# Designing a minibinder against a dTTP/UTP pyrophosphatase

A leucine on a surface loop sits amid nonpolar side chains, with charged residues around them. This patch belongs to our target, a dTTP/UTP pyrophosphatase from Candidatus Cloacimonadota, and faces a 63-residue helical minibinder. Every structure and binding effect described here is a computed prediction, not a measurement.

Target sequence: MIHRFLENTKVVLASGSDRRRFLLQMMGVKPLVLPSSYAETPNGLPPAEQVIAHASAKARTVQQDLDPDCLVIGADTIVVIDKMILGKPRNAAEAREYLRLLSGRSHWVYTGICLLYKDHVSTGYRRTKVTFDSLTESDIEEYVATEEPMDKAGAYGIQGFGAQFITEIEGCYFNVMGFPLNLFYQLCREVMA

Starting binder: SFEELVDKIREAIKENDLARGIELMFILADEYPDNQNTPEYEEVMEELEELYARLQKRKKKNQ

Backbone model:
């Protein structure tokens, strides 16, 4: 169990995501939160490699200020549709554009995780297929007005108001929230072995 | 006490001593696990996060 495996470990989350913090707390892990100053930039890599590269860069940026005996967690989440990568919207207009693009279609959510512990590293990713119902313009306007889209890849979240847009998922629910817990536990066992 | 450790963390933050602030924060978490969901705990963690952000911004300017 995650809470037993990490009970004597100094855990640092290199992410400002309230959802990632919540998921760790739900597993009985209360991390120190030090959001990474790493600037996310497109790197031209395939989605799986991009989320791993960004998660790794976030974790390493924070690790350099810590004792080596801290477990440092980096993560990155993207939404992929039509070979386009949808990050966090820059403004409300871009959020509306993303929601129109996702409306009535399926897309992929990728989340990468990097764990750093002493001289060890483990990385991995998950991908989950998410299907949206057809959205009216009124749905889109009302959703954007909540401000929920603004800090989320693809301009939506599965755990809030955006939950009502989703007809089904194929894969890990927690991956869509931005932190695949089963992958995290696997990577913990690898990096601390 | 819990309150004494919080005060020491805030002193470290005032002195821009990130390493000491982090060390004390882990001690606070280990010694007072039942307080980890209190407003006081959340507030001091946010204060330490803000110190971290300020120091990272200074590093970029000095490069």
């Amino acid at each position: 169990m995650i809470h037993r495996f990490l009970e004597n470990t100094k855990v640092v989350l290199a992410s400002g995501s309230d959802r990632r913090r919540f998921l760790l707390q739900m597993m009985g892990v209360k991390p120190l939160v030090l959001p990474s100053s790493y600037a996310e930039t497109p790197n031209g890599l395939p989605p799986a490699e991009q989320v791993i590269a960004h998660a790794s860069a976030k974790a390493r940026t924070v690790q350099q200020d810590l004792d080596p005996d801290c477990l440092v967690i980096g993560a990155d989440t993207i939404v992929v549709i039509d070979k386009m990568i949808l990050g966090k919207p820059r403004n409300a207009a871009e959020a509306r554009e993303y929601l129109r693009l996702l409306s009535g279609r399926s897309h992929w959510v990728y989340t990468g995780i990097c764990l750093l512990y002493k001289d060890h590293v483990s990385t991995g990713y998950r991908r989950t297929k998410v299907t949206f119902d057809s959205l009216t313009e009124s749905d889109i306007e009302e959703y954007v007005a909540t401000e929920e889209p603004m800090d989320k890849a693809g301009a939506y979240g599965i755990q809030g108001f955006g939950a009502q847009f989703i007809t089904e998922i194929e894969g890990c629910y927690f991956n869509v929230m931005g932190f695949p817990l089963n992958l995290f536990y696997q990577l913990c066992r690898e990096v601390m072995a | 006490s819990f309150e004494e450790l919080v005060d020491k963390i805030r002193e470290a933050i005032k002195e821009n001593d990130l390493a000491r602030g982090i060390e004390l924060m882990f001690i606070l978490a280990d010694e007072y696990p039942d307080n980890q969901n209190t407003p006081e705990y959340e507030e001091v963690m946010e204060e330490l996060e803000e110190l971290y952000a300020r120091l990272q911004k200074r590093k970029k300017k000095n490069q």

Initially, binder helix 2 rests I22 and F26 on the region around target L32, while helix 3 reaches target D65 through Y52, Q56 and K59. Each round makes substitutions in the baseline, the best binder so far.

## Round 1

Problem: What is your best estimate: do E42D, M45D, E49V and K59S together strengthen, weaken or preserve binding?

Solution: They weaken it, by this estimate. All lie in helix 3. D42 trades a salt bridge with target R21 for one with target K30, and V49 still packs against target P35. However, D45 only grazes target L32, where methionine packed, and target D65 loses both the K59 salt bridge and the Y52 hydrogen bond. These losses plausibly explain the decline.

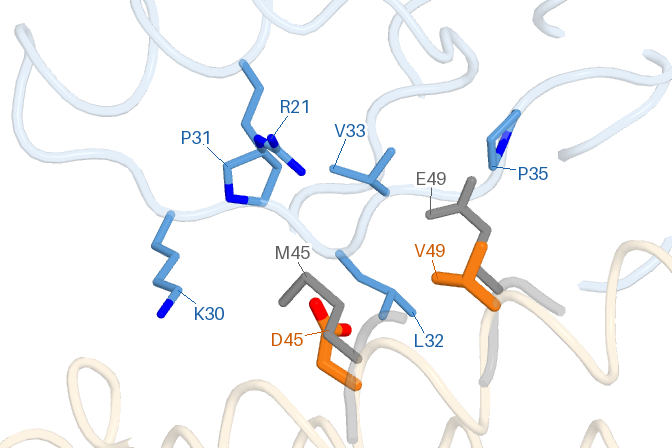
M45D and E49V near target K30, L32 and P35, with old side chains gray, new ones orange and target residues blue. In every panel, a dashed line is a polar contact in that particular model; the description keeps to bonds found in a majority of the models.

## Round 2

Problem: Does Y52E leave binding intact?

Solution: No, it is predicted to impair binding. From helix 3, Y52 packs against target L34, V62 and D65 and hydrogen-bonds to D65. Glutamate makes only glancing contacts, and the binder shifts. An acid probably suits neither the nonpolar surface nor the neighboring aspartate.

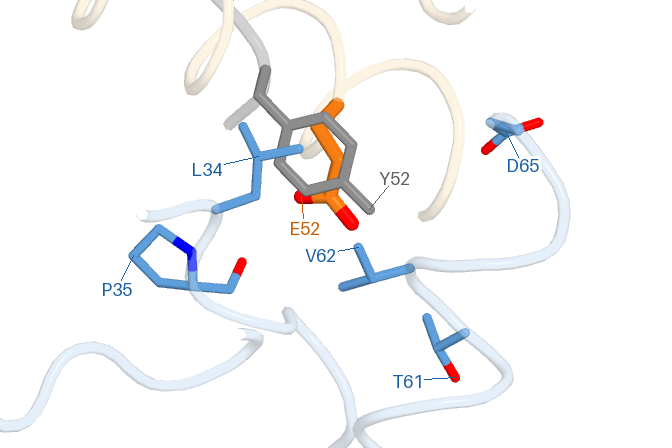
Y52E beside target L34, V62 and D65.

## Round 3

Problem: Does the variant with N37A, E42M, E49D and Y52W bind more tightly than the baseline?

Solution: No; predicted binding is far weaker. Loop residue N37 only brushed target K30, but in helix 3, E42 paired with target R21, E49 met target P35, and Y52 reached target D65. The variant has no reliable placement. Tryptophan may fit poorly without tyrosine's hydroxyl, but any of the substitutions could contribute.

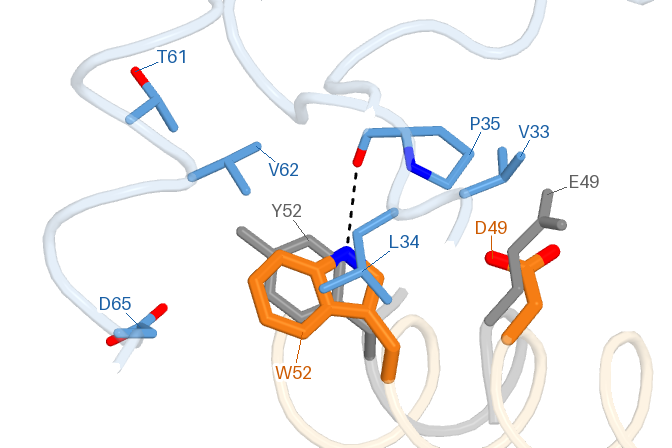
Y52W and E49D near target L34, P35 and D65.

## Round 4

Problem: Is binding impaired by N37S?

Solution: No, it is predicted to be preserved. Serine, like asparagine, just skims target K30 from the binder's loop, so the exchange of small polar residues seems to matter little. The baseline keeps N37.

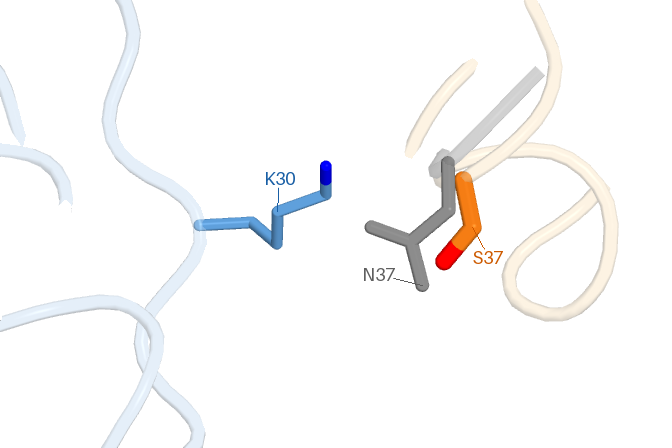
N37S beside target K30.

## Round 5

Problem: Can L48A with K60L be regarded as beneficial for engaging the target?

Solution: No, the pair is computed to be detrimental. In helix 3, A48 loses leucine's light touch on target L32, while position 60 grazes target S37 either way. Binder I22 and M25 actually gain packing, so the contacts do not explain the decline.

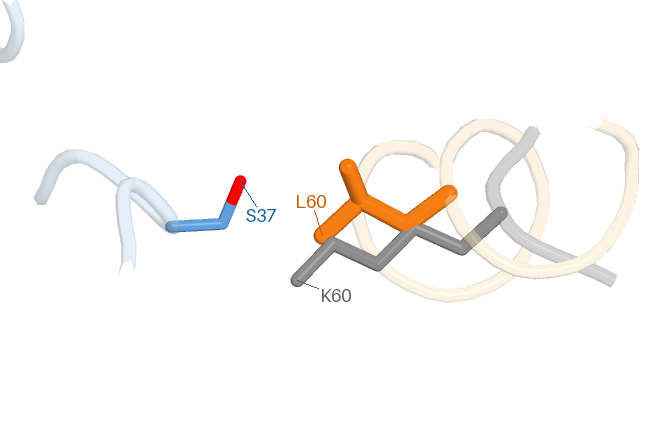
K60L beside target S37.

## Round 6

Problem: Up, down or flat: binding after E49M and Y52L?

Solution: Sharply down, in the prediction. These helix 3 positions previously met target P35 and the target's L34, V62 and D65 cluster; now no dependable pose emerges. Leucine lacks tyrosine's reach and hydroxyl, which may matter, though E49M could share the blame.

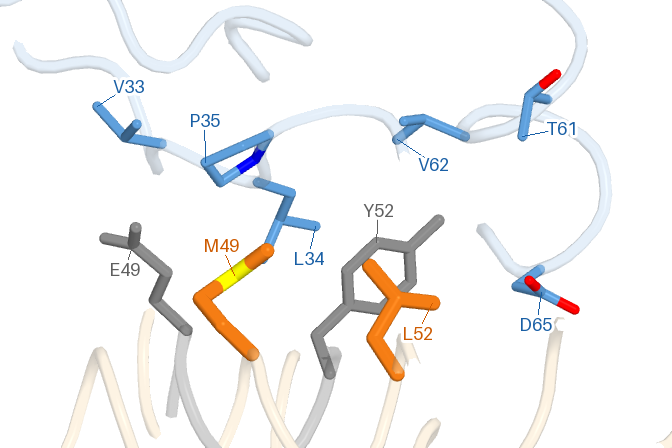
Y52L and E49M near target L34, P35, V62 and D65.

## Round 7

Problem: Would you estimate that N37G with Q56Y strengthens, weakens or preserves binding?

Solution: It weakens binding greatly, by this estimate. G37 loses the loop's faint contact with target K30. In helix 3, Y56 packs against target S37 and T61 but lacks glutamine's hydrogen bond to target D65. That loss or a more flexible loop may contribute, though the contacts hardly account for so large a drop.

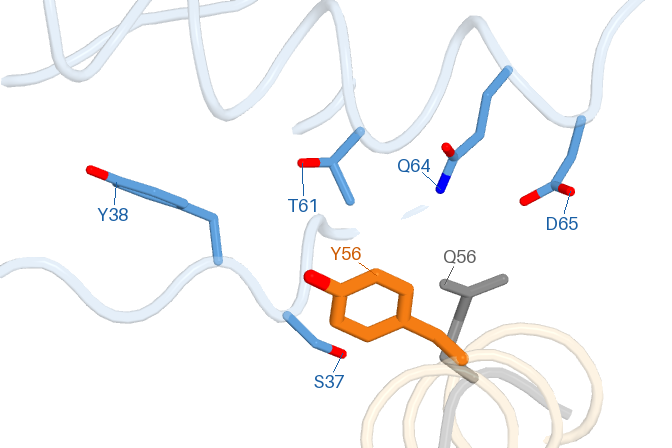
Q56Y among target S37, T61 and D65.

## Round 8

Problem: Does D30Q leave binding intact?

Solution: Yes, and it improves predicted binding. Neither side chain at this helix 2 position holds a steady target contact. Elsewhere, L48 now packs against target L32 and E49 hydrogen-bonds to the backbone of target V33, while F26 and Q56 lose some packing. The benefit seems indirect, perhaps because glutamine favors helices more than aspartate does. D30Q joins the baseline.

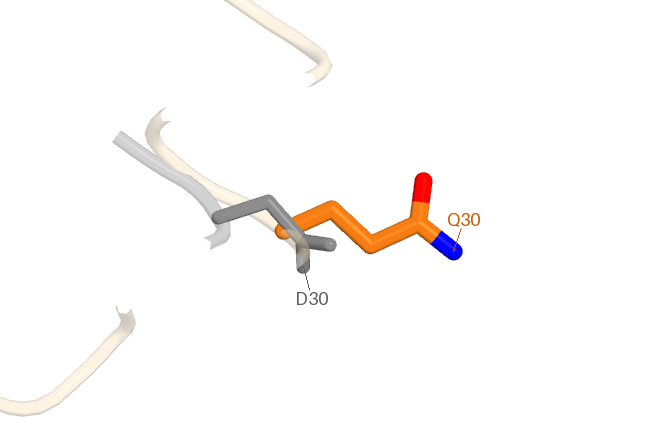
D30Q, with no target residue near enough to draw.

## Round 9

Problem: Does the I22K, M45Q variant bind more tightly than the baseline?

Solution: No; modelled binding is much weaker. I22 in helix 2 packed against target L32 and L66, whereas M45 in helix 3 made only light contacts. The variant finds no convincing pose. Placing a charge against two leucines is the likelier cause, though it is not tested alone.

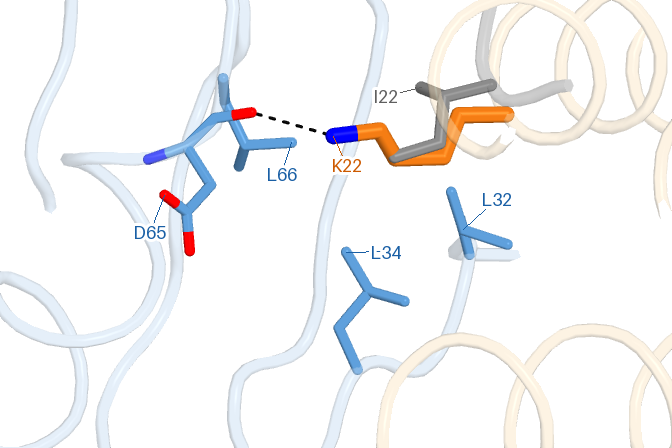
I22K near target L32 and L66.

## Round 10

Problem: Is binding impaired by F26M, E42Q, L48Y and E49R?

Solution: Yes, the prediction is that it suffers. The binder adopts a different pose. In helix 2, M26 retains target K10 and L32 but loses the ring's contacts with target V11 and V12. In helix 3, Q42 loses a salt bridge to target K30, and Y48 leaves target L32. R49 gives up a salt bridge to target R21, and its backbone hydrogen-bond partner changes from target V33 to P35. Lost packing and charge pairing may both contribute.

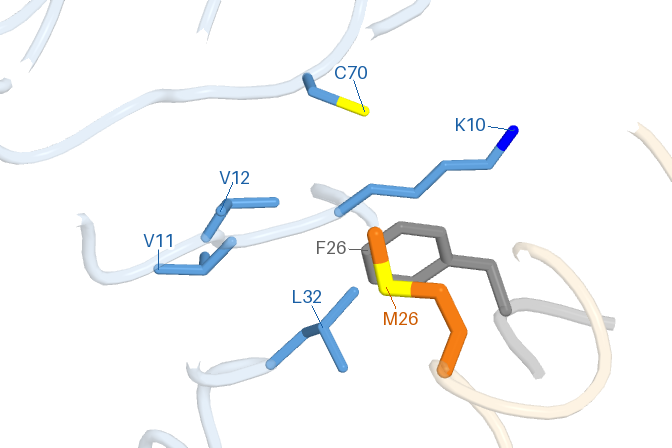
F26M beside target K10, V11, V12 and L32.

## Round 11

Problem: Can N37Y with M45E be regarded as beneficial?

Solution: Yes, the pair is predicted to help. Where asparagine only brushed target K30, loop residue Y37 packs against target Q25 and K30. In helix 3, E45 replaces a loosely touching methionine and takes over the K30 salt bridge from E42. A ring and an acid plausibly suit lysine's nonpolar stem and charged tip. Both substitutions enter the baseline, with neither credited alone.

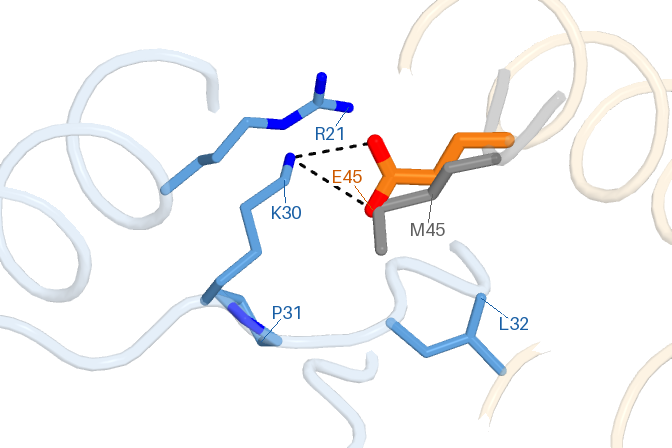
M45E near target R21, K30 and L32.

## Round 12

Problem: Up, down or flat: binding after Y41E and L48R?

Solution: Far down, as computed. In helix 3, Y41 packed against target K30 and L48 against target L32. With both replaced, the binder cannot be placed reliably. Charged residues may disrupt this packing or the binder's own fold.

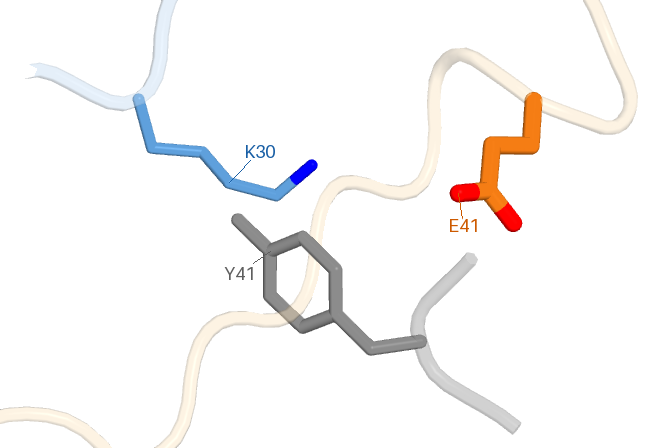
Y41E beside target K30, with the variant laid onto the baseline's pose.

## Round 13

Problem: By your estimate, do Y37T, E45Q, E49F and K59R strengthen, weaken or preserve binding?

Solution: They weaken it severely, by this estimate. Loop residue T37 loses target Q25 and K30, and in helix 3, neutral Q45 loses the K30 salt bridge. F49 keeps target P35 but drops a salt bridge to target R21. R59 still pairs with target D65, although Y52 loses its hydrogen bond there. Releasing K30 is a plausible part of the cost.

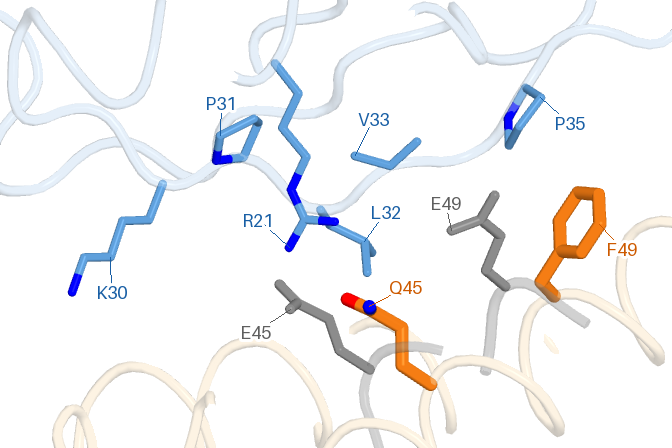
E49F and E45Q near target R21, K30 and P35.

## Round 14

Problem: Do L18F, M25Y, N35Q and L51A leave binding intact?

Solution: Yes, and they are predicted to improve it. In helix 2, F18 reaches target L34 where leucine had no steady contact, and Y25 packs against target L32, which methionine only grazed. E45 also gains L32, while I22, F26 and Y41 shed some packing. Positions 35 (loop) and 51 (helix 3) make no lasting target contact before or after. The larger rings may cover the target's leucines better, though their effect is not isolated. All four substitutions carry forward.

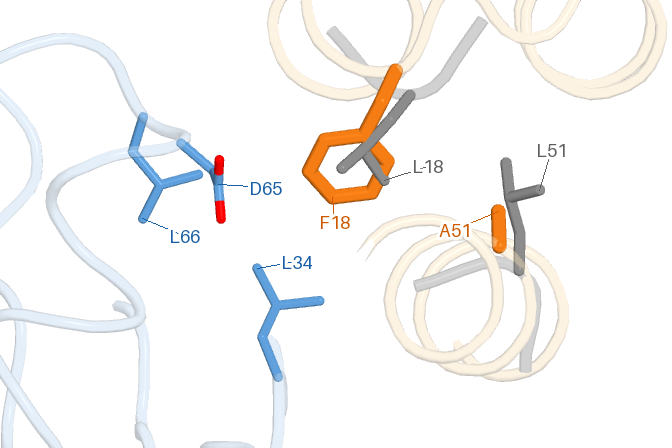
L18F and L51A, with target L34, D65 and L66.

## Round 15

Problem: Does the A19R, Q36I variant bind more tightly than the baseline?

Solution: No, predicted binding is essentially unchanged. Unlike alanine, R19 in helix 2 engages the target, forming a salt bridge with D67 and hydrogen bonds to the Q64 and L66 backbone. Loop residue I36 still packs against target K30 but loses a backbone hydrogen bond there. Gains and losses may cancel, and the baseline stays.

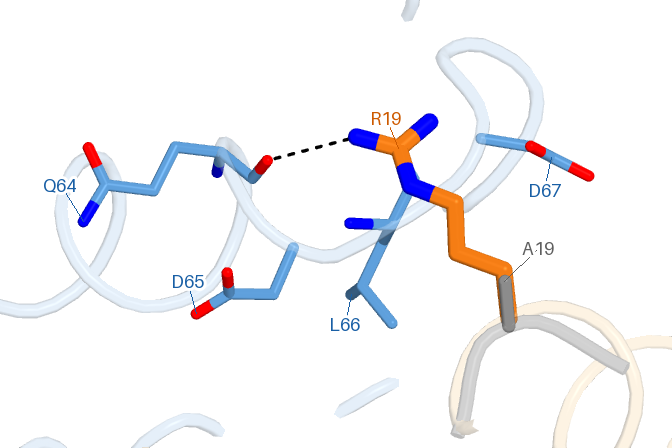
A19R near target Q64, L66 and D67.

## Round 16

Problem: Is binding impaired by E23R?

Solution: No, it is preserved in the model. Glutamate at this helix 2 position had no steady partner, while arginine forms a salt bridge with target D67. Competition from water may leave such a pair worth little. The baseline keeps E23.

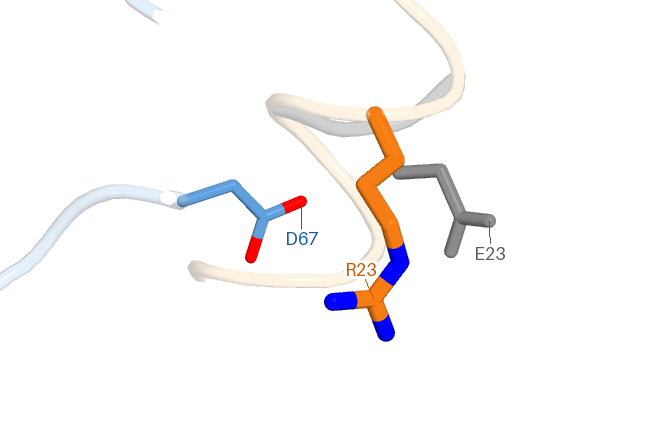
E23R beside target D67.

## What this target wants from a binder

The best design comes from round 14 and carries L18F, M25Y, D30Q, N35Q, N37Y, M45E and L51A. It is predicted to bind far better than the start, with a confidently modelled interface.

Final binder: SFEELVDKIREAIKENDFARGIELYFILAQEYPDQQYTPEYEEVEEELEEAYARLQKRKKKNQ

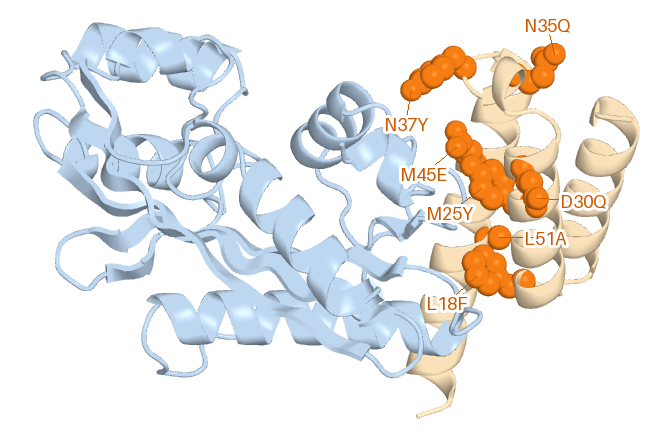
The final complex, with the target pale blue, the binder pale orange and side chains that differ from the start as orange spheres.

The predictions favor large nonpolar or aromatic side chains on binder helix 2: F18 on target L34, I22 on target L66, Y25 on target L32, and F26 across target K10, V12 and L32. Glutamine is favored over aspartate at binder position 30, despite lacking steady target contact.

Around target K30, they favor packing from Q36 and aromatic Y37, plus an acid, E45. Farther along helix 3, E49 rests on target P35, and polar Q56 hydrogen-bonds to target S37. Target D65 takes a positive partner in K59 and a hydrogen bond from Y52, whose ring also covers target L34 and V62.

They disfavor replacing Y52, since every variant that does so fares worse. They also caution against charges at binder positions 22, 41 and 48, although that evidence comes from combined substitutions. Added salt bridges to target D67 bring no clear predicted gain.